# Fitting a minibinder to a DUF2487 family protein

A surface that mixes charged side chains, nonpolar patches and exposed backbone poses a chemical problem: a binder must cover the greasy parts while compensating any polar group it takes out of water. The target here, a DUF2487 family protein from Thermoactinomycetaceae, presented such a surface across its helices and loops.

Target sequence: MRLSSLDQEDWIRWAPYVDTLLLPLYRVRITGKQPDLEEARRVREVAARVERELTGRLLLLPAIPYAAADPGSLLRYVESVAEEVKGDFHHFFLLAPEAYRTWLEPGIDGEGEWLFLPGETDSEPEEQATKISDEIVTRWNENSEE

Starting minibinder, 75 residues: MKKEDKKKLKKLEKNTELFGKRLTSKEYIELFVKEGLDEKVVKKVFKDLGFDNEEEELPANPQSMAHIVKKHLSQ

The two are predicted to dock like this:
């Protein structure tokens, strides 16, 4: 399900079973009023495909268009969201470009479960989405063998 | 819920070949019965969840549906 297009009747029906949030993030760069949106497009496309592959249990949030260079602001926002939703959601996944891993390193051990999208690959967006979906399913089944 | 049924549902939750599949309520009942769940139990679960329109394509993929059924049977 996607927050940006929720039907209220569908949400009431499915909300007890939606226990996972997916939050995409990317940087919006605008230079000379000509934005570079390629990274944003790929992150959004992969996130949308993951939501289609795993629909029924996962709520896709609108992406954070991060324009600032400060990772601390982003990490504090993520922590605040995680704290607010922890009573209602069991998983809070964050989807970001792999290039952000080093930039975010100081806060990766904090709230949220980071998923990184490889930037330089021959993989189709569908294949990338399936790899992310596989990781989410793995996280879902952690300690479920009892 | 029976221990065997929980194991069968967990197997479906992990089946990556089912990614992106959208099935009707009837097709889901058939899938779960084929995997060895009791038809009466599955039909009751689907009725309790409001999924009893056999021709309705459900907005949940097979992995998510298996999780939903498992969660309902564990209540």
């Amino acid at each position: 399900m996607r927050l940006s297009s929720l039907d209220q009747e569908d949400w009431i029906r499915w909300a007890p079973y939606v226990d996972t949030l997916l939050l995409p993030l990317y940087r919006v760069r605008i230079t000379g009023k000509q934005p570079d949106l390629e990274e944003a497009r790929r992150v959004r496309e992969v996130a949308a495909r993951v939501e289609r592959e795993l629909t029924g249990r996962l709520l896709l949030l609108p992406a954070i268009p991060y324009a600032a260079a400060d990772p601390g602001s982003l990490l504090r926002y993520v922590e605040s969201v995680a704290e607010e939703v922890k009573g209602d959601f069991h998983h809070f996944f964050l989807l970001a470009p792999e290039a952000y891993r080093t930039w975010l390193e100081p806060g990766i051990d904090g709230e949220g479960e980071w998923l990184f999208l490889p930037g330089e690959t021959d993989s189709e967006p569908e294949e990338q989405a399936t790899k992310i979906s596989d990781e989410i399913v793995t996280r879902w089944n952690e300690n479920s063998e009892e | 819920m029976k221990k065997e049924d929980k194991k069968k549902l967990k197997k479906l939750e992990k089946n990556t070949e089912l990614f992106g599949k959208r099935l009707t309520s009837k097709e889901y009942i058939e899938l779960f019965v084929k995997e060895g769940l009791d038809e009466k139990v599955v039909k009751k679960v689907f009725k309790d969840l409001g999924f009893d329109n056999e021709e309705e394509e459900l907005p949940a993929n097979p992995q998510s549906m298996a999780h939903i059924v498992k969660k309902h049977l564990s209540q």

However plausible they seem, all the structures and binding effects below were computed, not measured. Each design was made from, and compared with, the best one so far, called the working design. Mutations always refer to the binder.

## 1. S64D

With S64D, the binder was predicted to engage the target less well. The mutation replaced a small hydroxyl with a negative charge in helix 4. Aspartate is costly to strip of water, but neither version had a reliable pose, so the cause remained unknown.

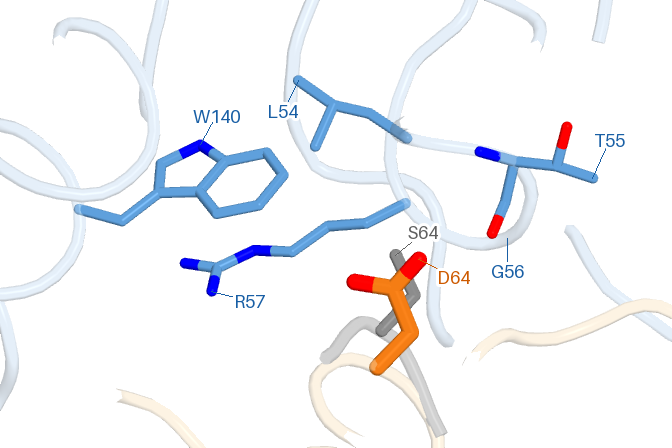
S64D, with the old side chain in gray, the new one in orange, and target L54, T55, G56, R57 and W140 in blue. Only one of the repeated predictions is pictured each time, with dashes for its possible hydrogen bonds; the description keeps to bonds found in a majority of the models.

## 2. G50Y

Binding was modelled for G50Y, which neither helped nor hurt. A flexible loop glycine became a bulky aromatic residue, yet the binder still could not be placed with confidence. The mutation was not kept.

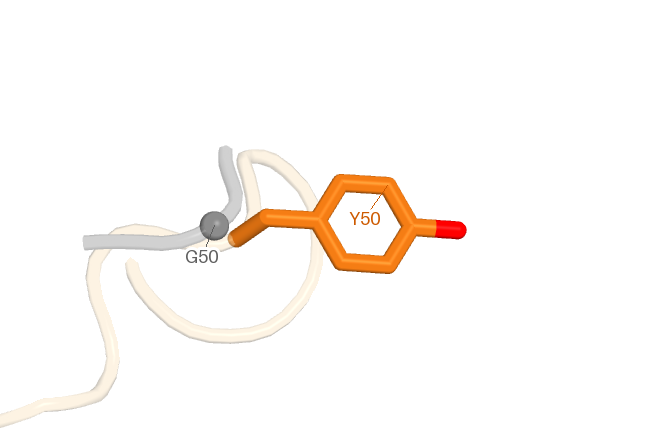
G50Y, with no target residue near enough to be drawn.

## 3. P59Y+H72L

In predicted binding, P59Y+H72L was inferior to the working design. It removed a rigid loop proline and made a polar position in helix 4 hydrophobic. No trustworthy contacts explained the loss, and neither mutation could be blamed alone.

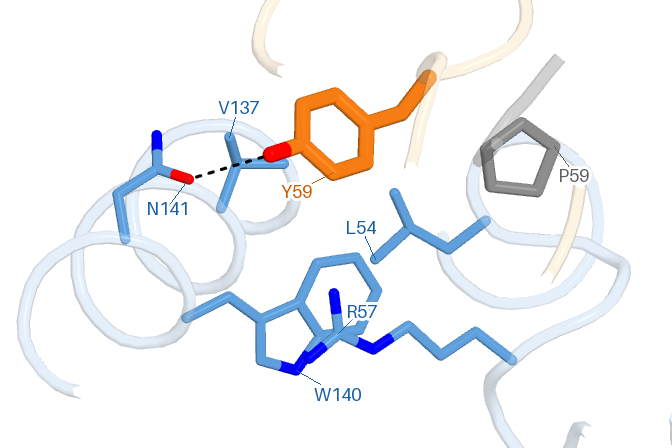
P59Y, with the old binder laid onto the new pose, near target L54, R57, V137, W140 and N141.

## 4. E13L

E13L was expected to leave the strength of the complex about unchanged. Exchanging an acid in helix 1 for a helix-friendly hydrocarbon left the pose uncertain, and the working design retained its glutamate.

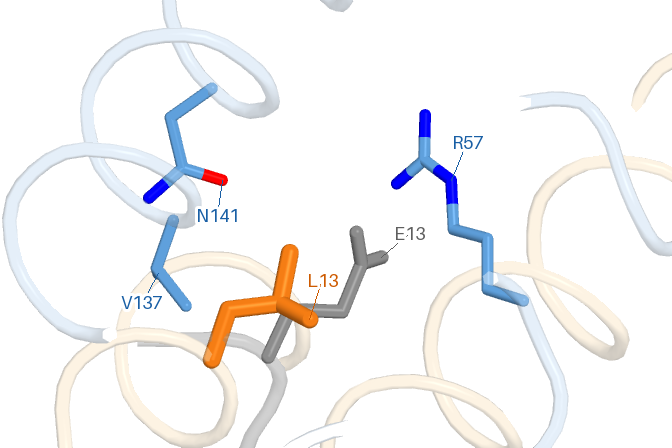
E13L beside target R57, V137 and N141.

## 5. K71R

When the binder took on K71R, its predicted engagement was preserved. The arginine kept the positive charge in helix 4 and hydrogen-bonded to the backbone of target P16, whereas the lysine had no dependable placement. This contact brought no clear advantage, and the mutation was set aside.

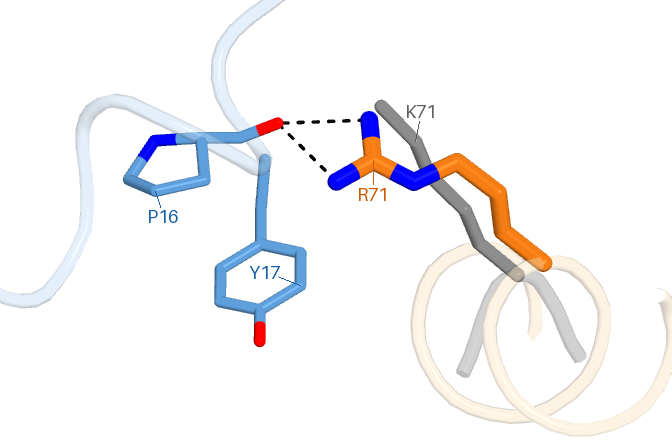
K71R with target P16 and Y17.

## 6. T16H

Binding was computed for T16H, which made little difference. An imidazole ring replaced a small, branched alcohol in a binder loop, but the pose stayed unresolved and offered no contacts to interpret. Threonine remained.

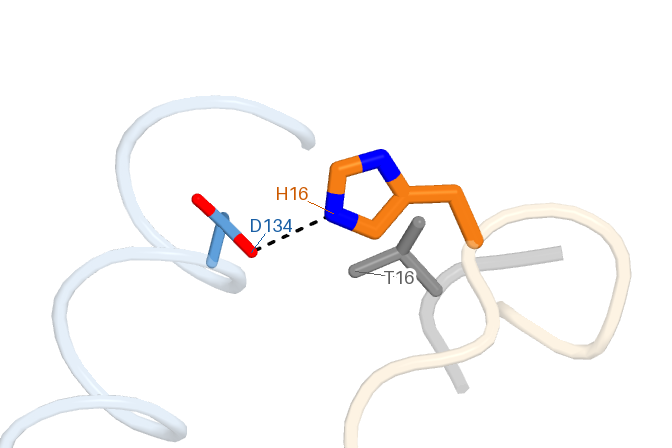
T16H near target D134.

## 7. L49F

As a partner for the target, the L49F design was predicted to be on par with the working design. This helix 3 position stayed hydrophobic while becoming larger and aromatic. Neither version docked convincingly, and leucine was retained.

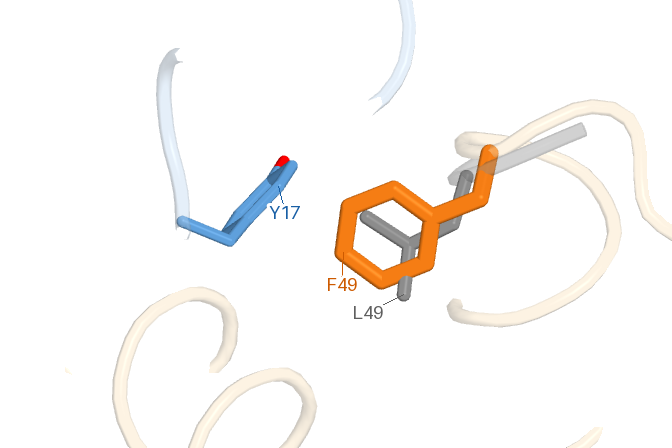
L49F next to target Y17.

## 8. H67D

H67D was expected to weaken the complex. It put a short, negatively charged side chain in place of a ring in helix 4. Either the new charge or the lost ring could have mattered, but the poses were too uncertain to tell. The starting sequence was still the working design.

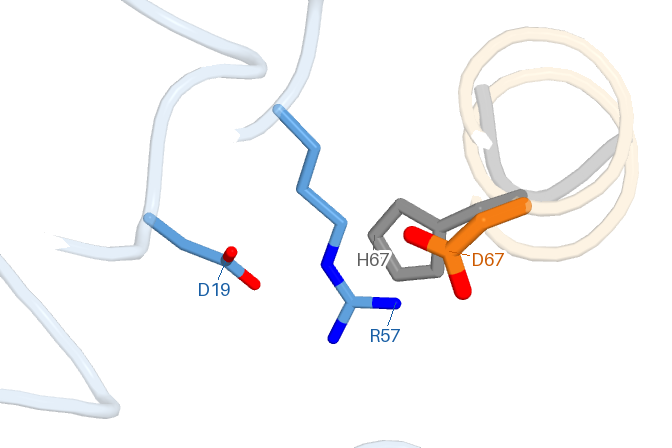
H67D with target D19 and R57.

## 9. F19I+A60I

With F19I+A60I, predicted engagement was greatly enhanced. Where there had been no reliable pose, both loop positions now had defined partners. Binder I19 rested against target E53, S133, D134 and V137, while binder I60 lay against target W14 and G56.

Isoleucine offers a compact hydrocarbon surface with limited flexibility. At position 19 it may have fitted the target's valine and neighboring side-chain carbons better than a flat ring did. At position 60 it reached farther than alanine, plausibly covering more of the tryptophan. Neither mutation was tested alone, so the credit belonged to the pair, and both entered the working design.

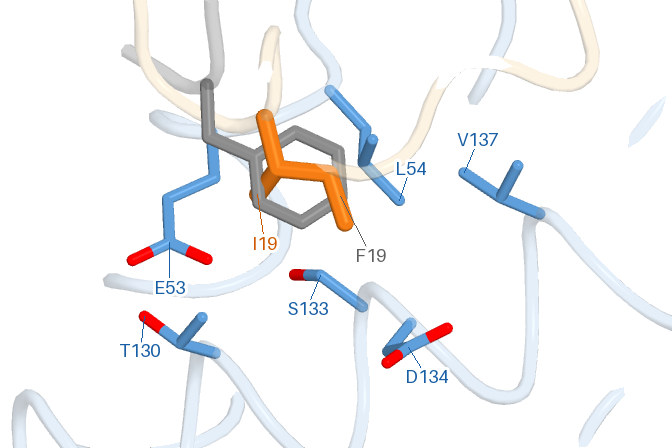
F19I among target E53, L54, T130, S133, D134 and V137.

## 10. H67N

Binding was modelled for H67N, which hurt it. Like histidine, asparagine hydrogen-bonded to the backbone of target Y17 and lay against target R57. Elsewhere, binder K71 gained a salt bridge to target D19, but binder S64 lost its bond to the backbone of target R57, and binder I68 lost contact with target G56.

The smaller amide thus preserved the local contacts while perhaps changing how helix 4 sat. Histidine stayed, having fared better than both aspartate and asparagine.

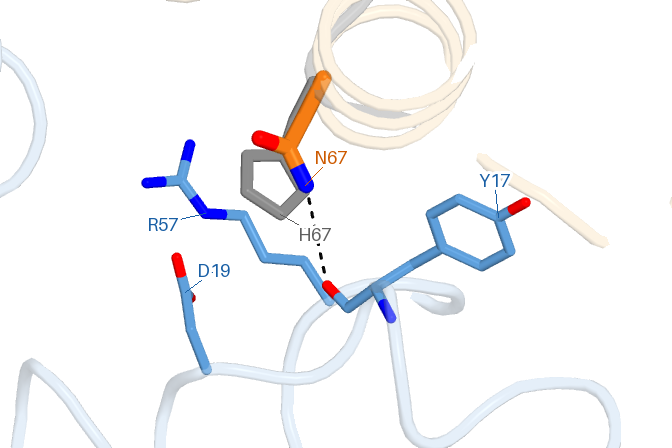
H67N beside target Y17, D19 and R57.

## 11. N61R

In predicted binding, N61R made the binder superior to the working design. The loop asparagine had hydrogen-bonded to the backbone of target E53, L54 and T55. Arginine instead bonded to the backbone of target R52, and extended the packing from target E53 and L54 to T55. The main-chain hydrogen bond to target T55 survived, although binder R22 lost its bond to the backbone of target R52.

A long side chain that could lie along the surface and still donate a hydrogen bond may have been worth more than the bonds given up. N61R was carried forward.

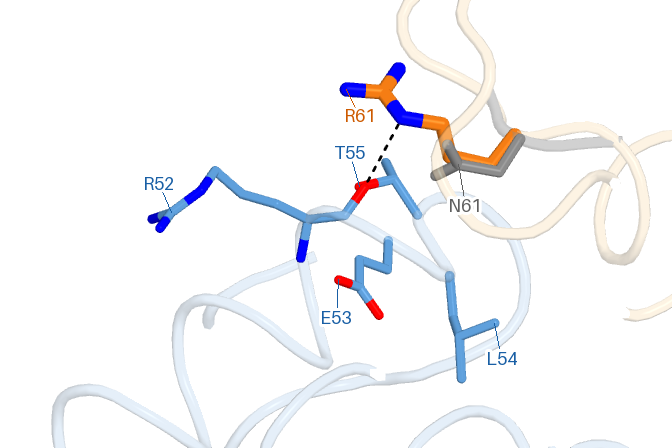
N61R alongside target R52, E53, L54 and T55.

## 12. T16K

T16K was expected to strengthen the complex. Threonine had simply rested against target D134. Lysine kept that contact and added a salt bridge to the same aspartate, packing against target V137 and a hydrogen bond to target T138.

Both parts of lysine seemed useful, its hydrocarbon stem suiting the valine and its charged tip suiting the polar groups. Histidine, shorter and mostly uncharged, had made no difference here, though in a binder without a settled pose. T16K joined the working design.

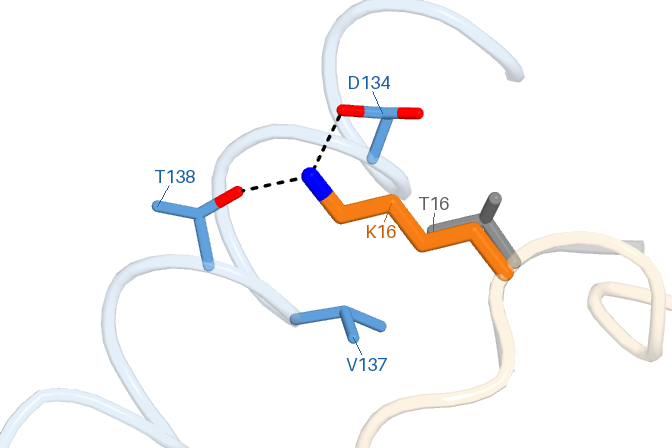
T16K with target D134, V137 and T138.

## 13. S64V

When the binder took on S64V, its predicted engagement was impaired. Serine had hydrogen-bonded to the backbone of target L54, T55 and R57. Valine, lacking a hydroxyl, lost those bonds, although it still touched target G56 and R57 and added L54 and W140. Binder H72 also gained contact with target Y17, but binder K16 lost target V137, and binder I19 lost target E53 and S133.

Together with S64D, this suggested that a small, neutral, polar side chain suited this target loop. Serine was retained.

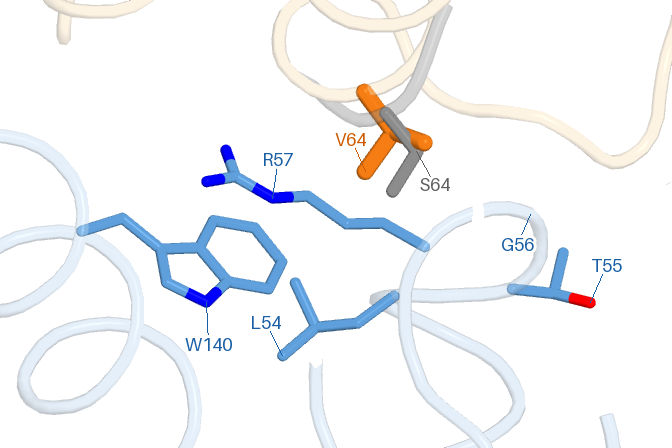
S64V near target L54, T55, G56, R57 and W140.

## 14. F51W

Binding was computed for F51W, which brought neither gain nor loss. Both aromatic side chains leaned on target W14 from a binder loop, but with tryptophan present, binder I60 no longer touched that residue. The larger ring may merely have redistributed the packing, and it was not adopted.

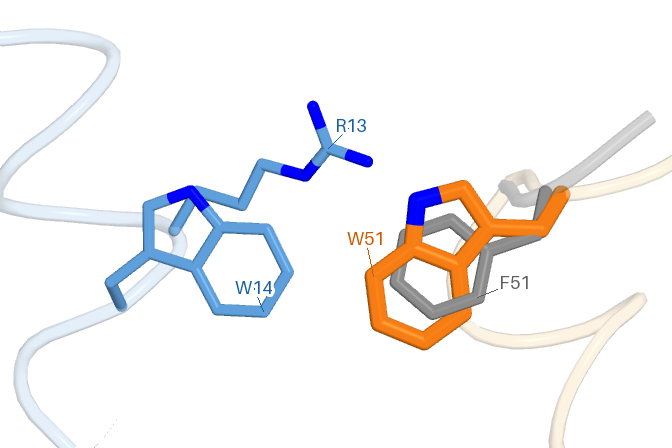
F51W beside target R13 and W14.

## 15. Q63L

As a partner for the target, the Q63L design was predicted to surpass the working design. Glutamine and leucine both contacted target V137 from helix 4, and binder S64 lost its hydrogen bond to the backbone of target T55, so the contacts alone did not explain the gain. Plausibly, leucine matched the nonpolar valine without the cost of taking an amide out of water. Q63L was carried forward.

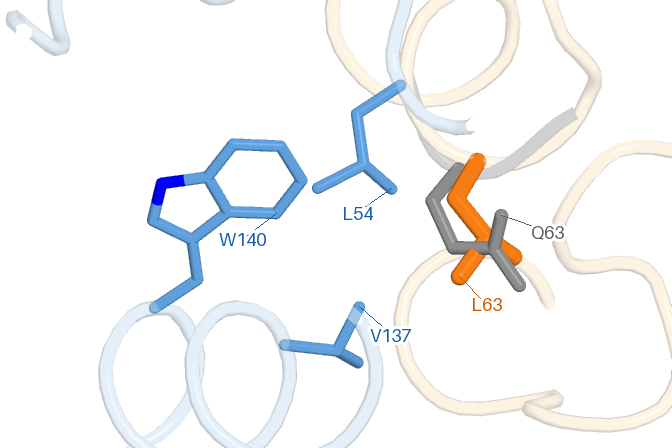
Q63L with target L54, V137 and W140.

## 16. E13F+I68Y

E13F+I68Y was expected to weaken the complex. Binder F13 kept the main-chain hydrogen bond to target N141 but could not make glutamate's salt bridge with target R57. Binder Y68 preserved isoleucine's contacts with target Y17 and G56, reached target W14, and hydrogen-bonded to the backbone of target G56.

Elsewhere, binder S64 gained bonds to the backbone of target T55 and R57, and binder K71 met target P16. However, binder K14 parted from target N141, and binder I60 from target W14. The lost salt bridge or crowding by tyrosine could have outweighed the additions, but the effects were not separated, and E13L had been neutral before the pose was defined. Neither mutation was kept.

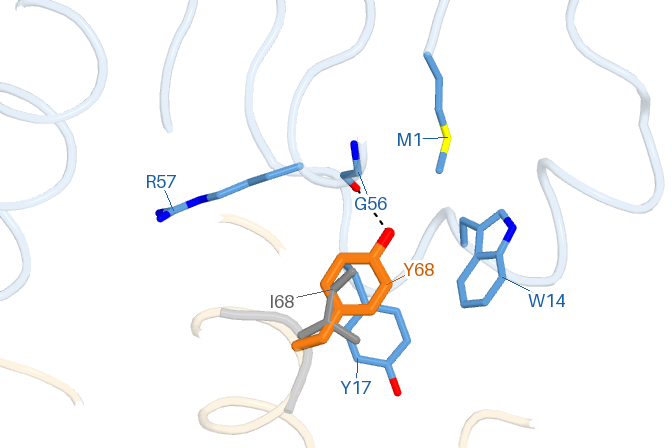
I68Y among target M1, W14, Y17, G56 and R57.

## What this target wants from a binder

The best design overall carried T16K+F19I+A60I+N61R+Q63L. It was predicted to bind far better than the starting design, with a confidently modelled interface.

Final sequence: MKKEDKKKLKKLEKNKELIGKRLTSKEYIELFVKEGLDEKVVKKVFKDLGFDNEEEELPIRPLSMAHIVKKHLSQ

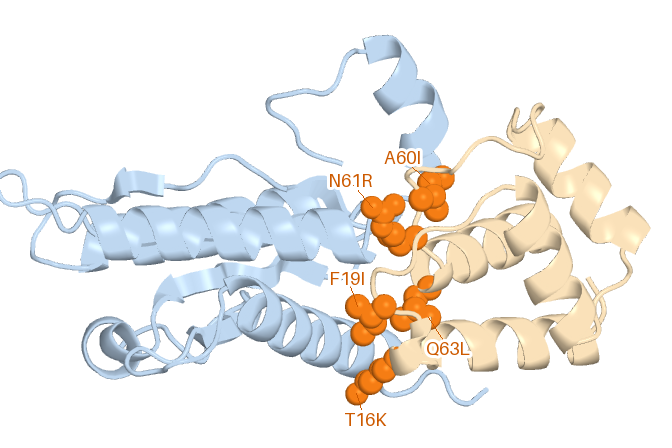
The whole final complex, with the target in pale blue, the binder in pale orange, and side chains that differ from the start as orange spheres.

The predictions favored aliphatic side chains on the target's nonpolar patches: binder I19 and L63 against target V137, and binder I60 against target W14 and G56, with the isoleucines supported only as a pair. They also favored long, basic residues able to combine packing with polar bonds, namely binder K16 at target D134 and T138, and binder R61 along target R52 to T55.

Around target Y17 and the loop containing target G56 and R57, they favored keeping the binder's small polar S64 and the ring of its H67. They argued against aspartate at either position, valine at 64, asparagine at 67, and the pairs P59Y+H72L and E13F+I68Y. Extra aromatic bulk at binder positions 49 to 51 brought no predicted benefit.